# Fitting a nanobody to an acidic face of a DUF1818 protein

This site on a DUF1818 domain-containing protein from Cyanobacteriota mixes nonpolar side chains with many glutamates, spread over a helix, a loop and neighboring strands. A binder has to cover the nonpolar surface while leaving the charged groups either in water or paired with suitable partners. All structures here are computed, so every effect on binding is a prediction rather than a measurement.

Target sequence: MSRILKSGEGWRLGWDATASEFKGLVGGNDWAIELTEEEWNDFRRLSDQLHEALQQIAQELMDEERISCELESDRIWLEAEGFPNAYSLRLIVQSGRRAEGYWENALELRQALNTIEGF

Starting nanobody, numbered sequentially along the chain: QVQLVESGGALVQPGGSLRLSCAASGFTSSVYIMRWYRQAPGKEREWVAGISHSRGQTSYEDSVEGRFTISRDDARNTVYLQMNSLKPEDTAVYYCTKLDYDFELPSPTTYWGQGTQVTVSS

A model of the two together, with the target as the first chain:
């Protein structure tokens, strides 16, 4: 069975629609978290919402002003921190199991995430 | 309705210290930045300091960095500005602001307090 795999500096994404439980994979160079389809959909949705918030707030930021924003669903907690064009992202899975992931720069990851169908 | 109320402004001698407070109420958003601005007579309003909500990252205008410290007390919904080594050029009305992003609105909103007067004079 083939799967979709994408990677870049400090991040990787995988998607396998045929997997029985964990269809998604997110990770960095030396770590990875498997995600259920619902967790993956939450991750995509919340990362888009955080990115949009950062872009909207960015128009009002001072040059050296860092920002941090967080959102959560029943399944995951997600935080973006830094600047609109260079921000870190922290993921906590909280759906009855616990896993944590962190990306120092998430801009490319978010763009790549939007190229993968999550259903 | 978002309301910001500053307090703590006073007359102080050069080299002195002062702590401003900004009590915040009426919040409905979790994505925001709190800031202090100041405006001296006859001058434009200038940004002084900011603090992010989630991690409390701070930032400062160059002329106050090292002398002023922005902080917050989440239990009291209050933001502070600790001002040390005060100089006559710090004389201004100080405003607390909130830059707030509500996902249900099309753009961010900035809320302003009414200001508190700080005067640095011998």
């Amino acid at each position: 069975m083939s799967r979709i795999l994408k990677s870049g500096e400090g991040w990787r994404l995988g998607w396998d629609a045929t997997a029985s439980e964990f269809k998604g994979l997110v990770g960095g160079n030396d770590w990875a978290i498997e995600l259920t389809e619902e967790e993956w959909n939450d991750f995509r949705r919340l990362s888009d919402q955080l990115h949009e918030a950062l872009q909207q707030i960015a128009q009002e930021l001072m040059d050296e002003e860092r920002i941090s924003c967080e959102l959560e669903s029943d399944r995951i907690w997600l935080e973006a921190e830094g600047f609109p064009n260079a921000y870190s992202l922290r993921l906590i899975v909280q759906s009855g199991r616990r896993a944590e992931g962190y990306w120092e720069n998430a801009l490319e990851l978010r763009q790549a995430l939007n190229t993968i169908e999550g259903f | 309705q978002v309301q910001l109320v500053e307090s703590g402004g006073a007359l102080v001698q050069p080299g002195g210290s002062l702590r401003l407070s900004c009590a915040a109420s009426g919040f409905t958003s979790s994505v925001y930045i709190m800031r202090w601005y100041r405006q001296a007579p006859g001058k434009e309003r200038e940004w002084v300091a900011g603090i992010s909500h989630s991690r409390g990252q701070t930032s400062y205008e160059d002329s106050v960095e090292g002398r002023f410290t922005i902080s917050r007390d989440d239990a009291r919904n209050t933001v502070y500005l600790q001002m040390n080594s005060l100089k006559p050029e710090d004389t201004a009305v100080y405003y607390c602001t909130k830059l707030d992003y509500d996902f249900e609105l099309p753009s961010p909103t900035t809320y302003w307090g009414q200001g508190t007067q700080v005067t640095v004079s011998s």

At the start, the binder's CDR3 lies against the target helix around A53, Q56 and I57, while CDR2 meets the strands at S68, E79 and E81. CDR1 and the framework cover much of the surface between them. Each variant is compared with the parent sequence, meaning the best design at that point.

## 1. Y101L

The Y101L swap in CDR3 has no clear effect on predicted binding. Tyrosine rests against target A53, Q56 and I57. Leucine keeps the first two but misses I57, and binder F103 loses touch with target Q49. A smaller nonpolar side chain apparently serves about as well as the ring. The parent sequence keeps Y101.

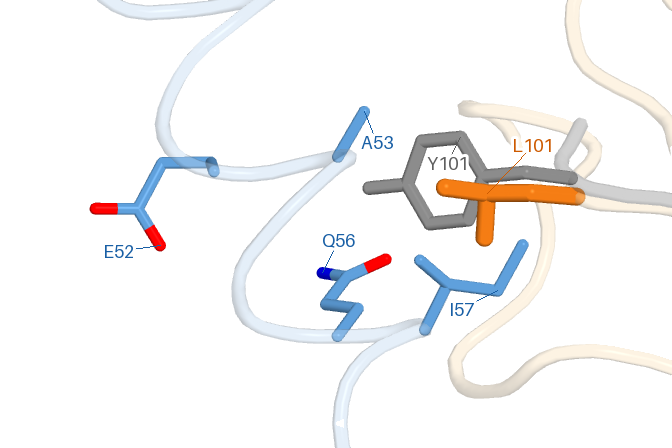
Y101L is shown with the old side chain in gray, the new one in orange, and target E52, A53, Q56 and I57 in blue. Here and below, any dashes link polar atoms that lie close in one sampled model; the text counts only contacts that most of the models share.

## 2. V31L

In the V31L variant, predicted recognition of the target is far better than in the parent sequence. This CDR1 valine touches target A53 on the helix and C69 on a strand. Leucine keeps both and also reaches target I57, probably filling the nonpolar space between helix and strand more completely.

Binder F103 gains contact with target C69 too. The improvement comes even though binder S52 lets go of target I67 and S68, and binder S54 loses its hydrogen bond to target E79. L31 is carried forward.

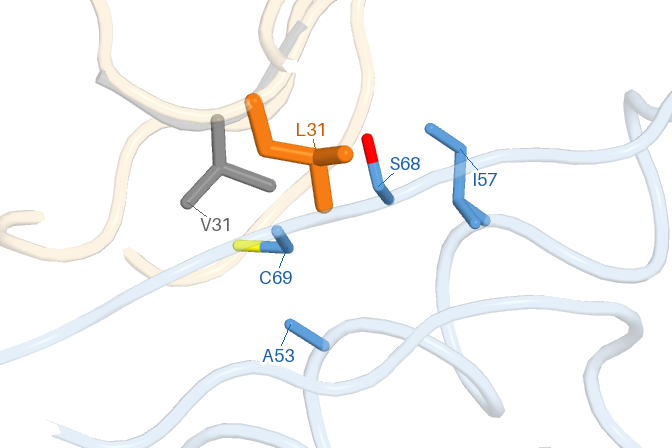
V31L is shown beside target A53, I57, S68 and C69.

## 3. F103D

The F103D variant is predicted to bind less strongly. The CDR3 phenylalanine covers target Q49, A53, C69 and L71, whereas aspartate makes no lasting contact. A short, charged side chain likely prefers water to this largely nonpolar patch. Binder S54 regains its hydrogen bond to target E79 without making up the loss, and F103 stays.

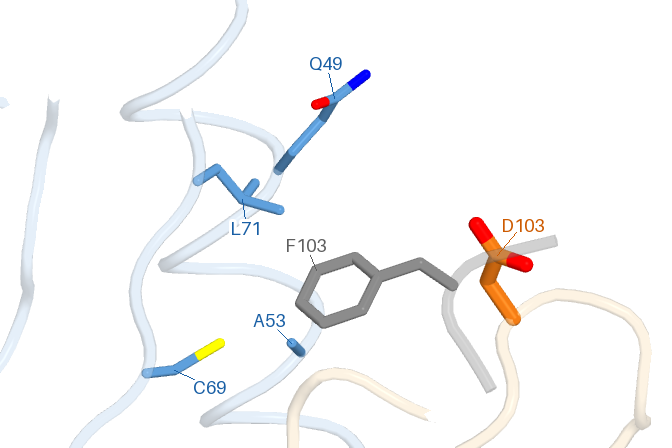
F103D is shown with target Q49, A53, C69 and L71.

## 4. L31I

Carrying L31I, the nanobody is expected to be a weaker binder than the parent sequence. Isoleucine retains target C69 but loses A53 and I57. Nearby, binder L99 parts from target I57, and binder F103 from target C69. Since leucine and isoleucine are isomers, shape is the likely cause: like valine, isoleucine branches close to the backbone and seems to reach the helix less well. L31 remains.

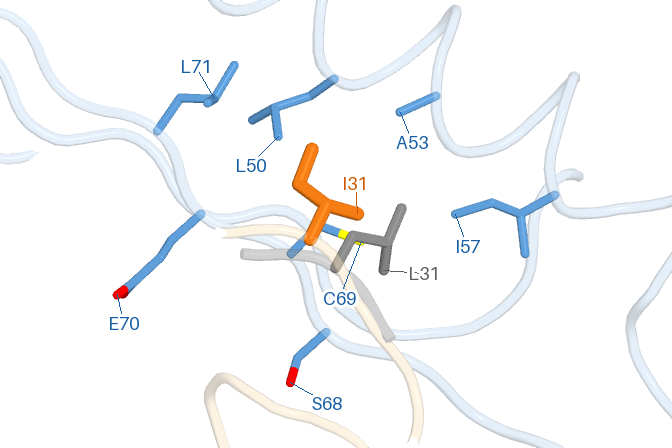
L31I is shown among target residues including A53, I57, C69 and L71.

## 5. L99F

The modeled effect of L99F in CDR3 is roughly neutral. Phenylalanine keeps leucine's contacts with target I57 and E60 and adds L61. Binder Y101 gains target I57 and a hydrogen bond to the S68 backbone, while binder F103 reaches target L50. However, binder L31 loses target A53 and I57, so the gains and losses may cancel. The swap is not retained.

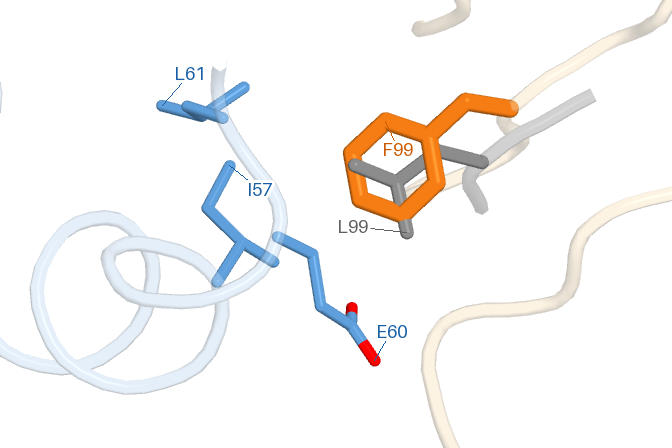
L99F is shown next to target I57, E60 and L61.

## 6. R55T

In the R55T variant, computed recognition is far poorer than in the parent sequence. The CDR2 arginine forms a salt bridge with target E79, lies against S68 and E81, and hydrogen-bonds to S68 through its own backbone. It also sits near the like-charged target R90.

The threonine variant cannot be placed reliably on the target, so its contacts are unknown. Losing a long, positive side chain beside the glutamates is a plausible cause. R55 stays.

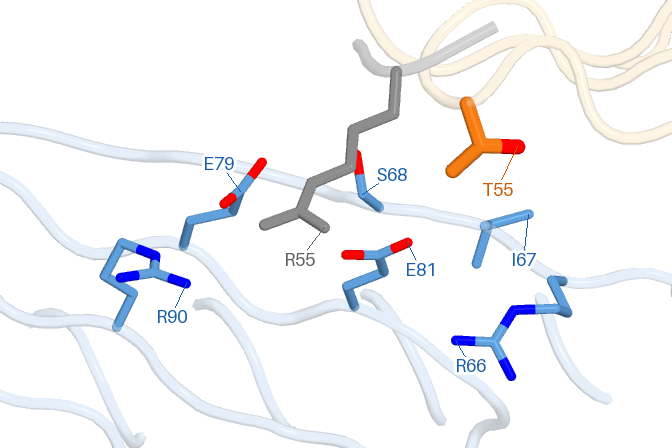
R55T is shown with target R66, I67, S68, E79, E81 and R90.

## 7. Q57V

The Q57V variant is expected to bind less strongly. In CDR2, glutamine touches target R66 and E81 and hydrogen-bonds to S68 and E81. Valine preserves the packing, but its side chain cannot form those bonds. Binder R55 also loses its packing against target S68 and E81, although binder S52 picks up target I67 and S68. Leaving the target's E81 without this polar partner probably contributes, and the parent sequence is unchanged.

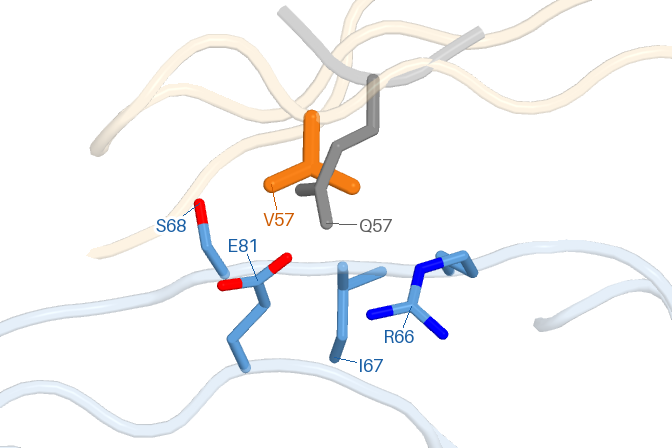
Q57V is shown beside target R66, I67, S68 and E81.

## 8. R55L

With R55L, the nanobody is predicted to be a much weaker binder. Leucine still lies against target S68 and E81, but the E79 salt bridge and the backbone hydrogen bond to S68 disappear. Binder S54, Q57 and S59 each lose some packing as well. Taken with the threonine variant, this suggests that arginine's charge and reach are worth more than any relief from repulsion by target R90. R55 is kept.

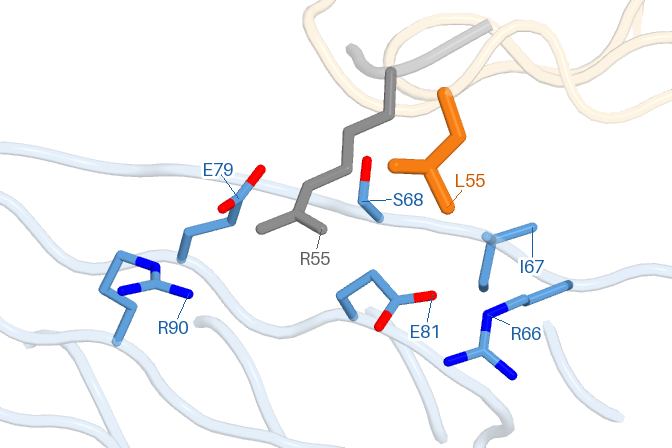
R55L is shown with target R66, I67, S68, E79, E81 and R90.

## 9. P106G

The P106G swap is favorable for predicted binding. The CDR3 proline has no persistent target contact, and glycine only grazes target Q56, so local contacts do not explain the gain. Over in CDR1, binder S30 acquires a hydrogen bond to the backbone of target E70. Glycine's flexibility may let the binder settle differently, though that is conjecture. G106 joins the parent sequence.

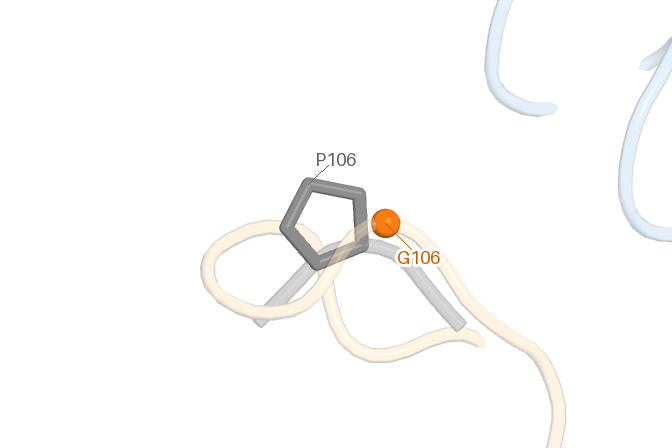
P106G is shown with no target residue close enough to be drawn.

## 10. Q57H

In the Q57H variant, modeled recognition improves over the parent sequence. Histidine gives up the hydrogen bond to target S68 but keeps the one to E81, along with the packing on R66 and E81, and adds I67. Binder S52 now touches target I67 and hydrogen-bonds to the R66 backbone, while the backbone of binder S54 bonds to target S68. Binder P108 loses target I57.

The ring appears to offer broader packing together with the polar partner for target E81 that valine lacks. H57 is carried forward.

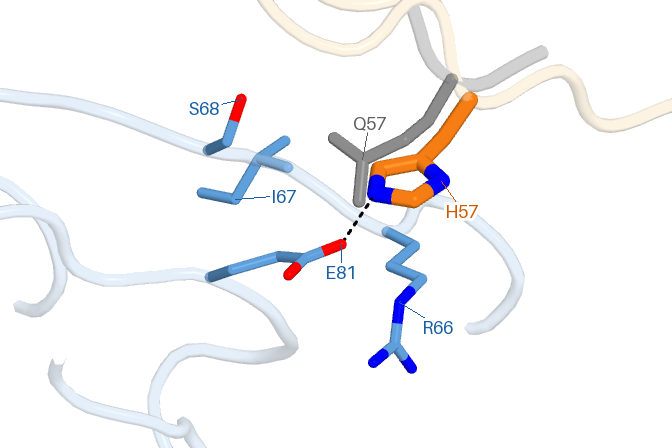
Q57H is shown beside target R66, I67, S68 and E81.

## 11. L99M

The L99M variant is predicted to bind about as strongly as the parent sequence. Methionine holds target I57 but drops E60, while binder Y101 and P108 both come into contact with target I57. As with phenylalanine, CDR3 seems able to redistribute its packing around a different nonpolar side chain. L99 stays.

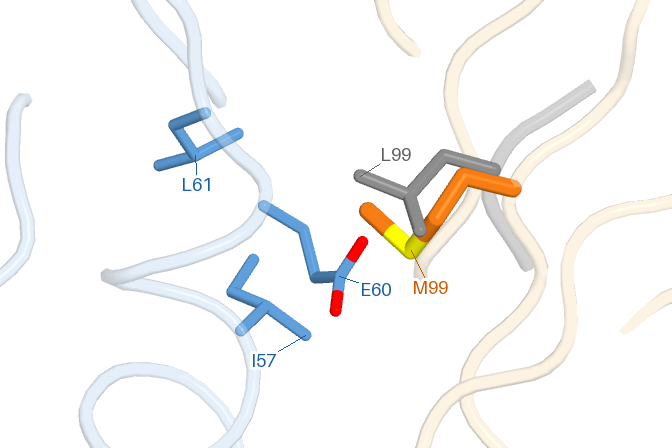
L99M is shown next to target I57, E60 and L61.

## 12. L31Y

Carrying L31Y, the nanobody is expected to bind far more weakly than the parent sequence. Tyrosine keeps target I57 and C69 and extends to I67 and S68, but leaves A53. Binder S30 and S52 lose their hydrogen bonds to the target backbone, and binder I33 loses target E65. Extra packing by binder S54, Y101 and F103 does not compensate. The ring is probably too bulky for the space that leucine fills, and the swap is dropped.

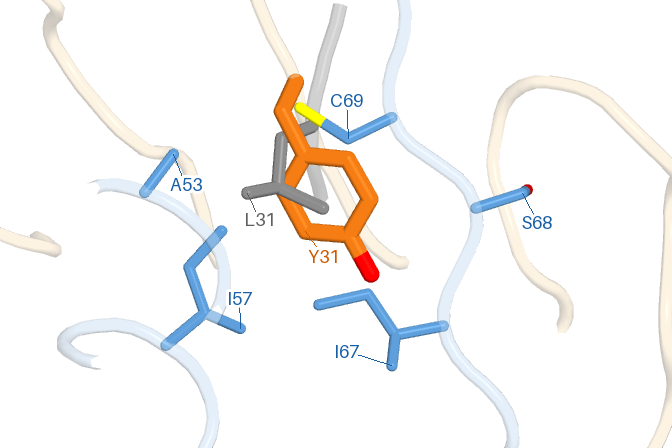
L31Y is shown among target A53, I57, I67, S68 and C69.

## 13. Y101P

The computed effect of Y101P on binding is strongly unfavorable. Proline touches target A53 and Q56 just as tyrosine does, so its own partners do not account for the result. Elsewhere, amid some new packing, binder L31 loses target I57, binder I33 loses target E65, and binder S52 loses its bond to the target R66 backbone. Because leucine is tolerated here in the starting design, proline's constrained backbone and missing amide hydrogen are the likelier causes. Y101 remains.

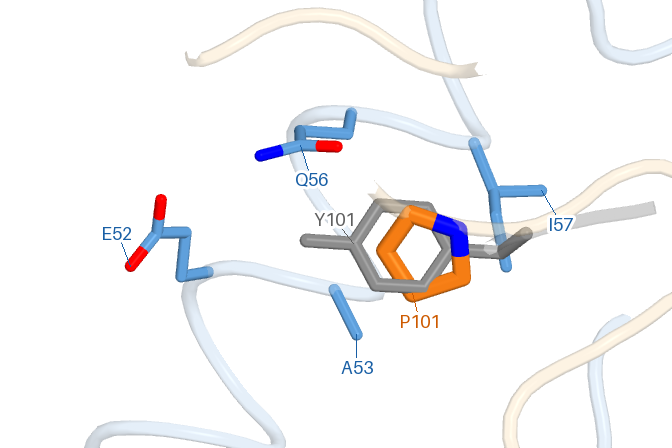
Y101P is shown with target E52, A53, Q56 and I57.

## 14. S54Y

In the S54Y variant, predicted recognition is about equal to that of the parent sequence. The CDR2 serine hydrogen-bonds to target S68 and E70, whereas tyrosine lies across target E70, W77 and E79. Binder S52 also loses its bond to the target R66 backbone. Added surface contact seems to offset the lost hydrogen bonds, and the parent sequence keeps S54.

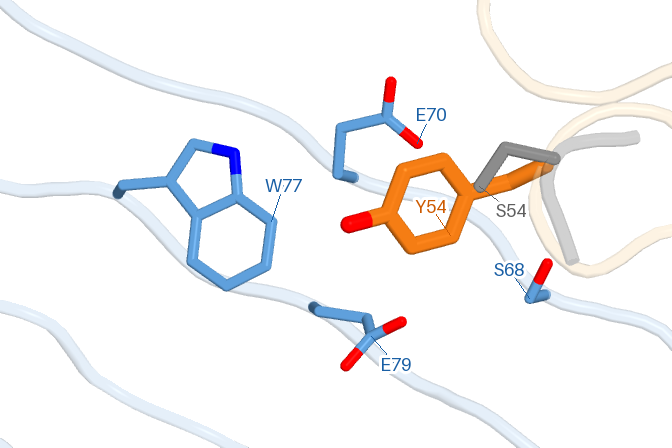
S54Y is shown beside target S68, E70, W77 and E79.

## 15. I33K

The I33K variant is predicted to bind much less strongly. The CDR1 isoleucine sits against target E65 and I67. Lysine leaves I67, touches target L61, forms a salt bridge with E65 and hydrogen-bonds to the R66 backbone. Binder R35 and W47 gain contacts too, but binder L31 loses target A53, and binder S52 loses target R66 and I67.

The new charge pair may not repay the cost of stripping water from lysine and giving up nonpolar packing, especially as binder R35 already pairs with target E65. I33 is retained.

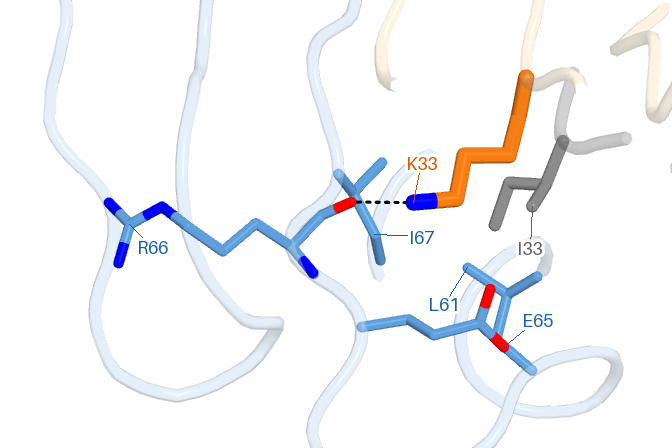
I33K is shown with target L61, E65, R66 and I67.

## The resulting design and what the target favors

The best design combines V31L, Q57H and P106G. Its predicted binding is far better than that of the start, and its interface is modeled with confidence.

Final sequence: QVQLVESGGALVQPGGSLRLSCAASGFTSSLYIMRWYRQAPGKEREWVAGISHSRGHTSYEDSVEGRFTISRDDARNTVYLQMNSLKPEDTAVYYCTKLDYDFELGSPTTYWGQGTQVTVSS

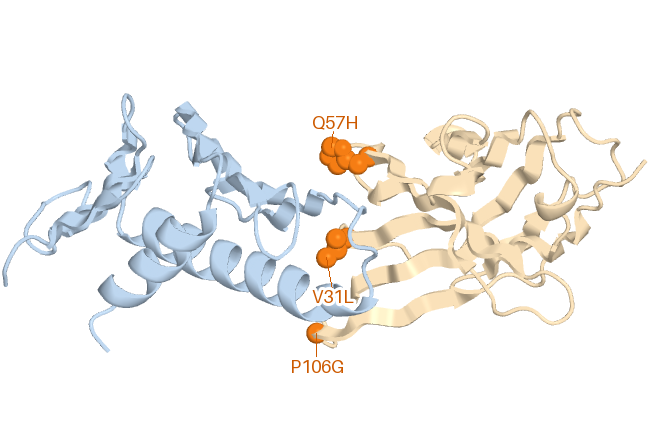
The whole final complex is shown with the target in pale blue, the binder in pale orange, and the side chains that differ from the start as orange spheres.

The predictions favor a closely fitted nonpolar center. Binder position 31 does best with leucine against target A53, I57 and C69, ahead of valine, isoleucine and tyrosine. Binder F103 extends that patch to target L71, and binder I33 covers target I67. The charged replacements tried at these two positions fare worse, even when a salt bridge forms.

Along the acidic strands, the models favor arginine at binder position 55 to pair with target E79, and a hydrogen-bonding side chain at binder position 57 for target E81, with histidine the best of those tried. Aliphatic replacements are best avoided at both.

There is more latitude at binder position 99, which accepts leucine, methionine or phenylalanine, and at 54, which accepts serine or tyrosine. Binder position 101 tolerates leucine but not proline, and 106 prefers glycine to proline. Throughout, the predictions favor side chains that match the local shape and chemistry, and added contacts alone are no assurance of improvement.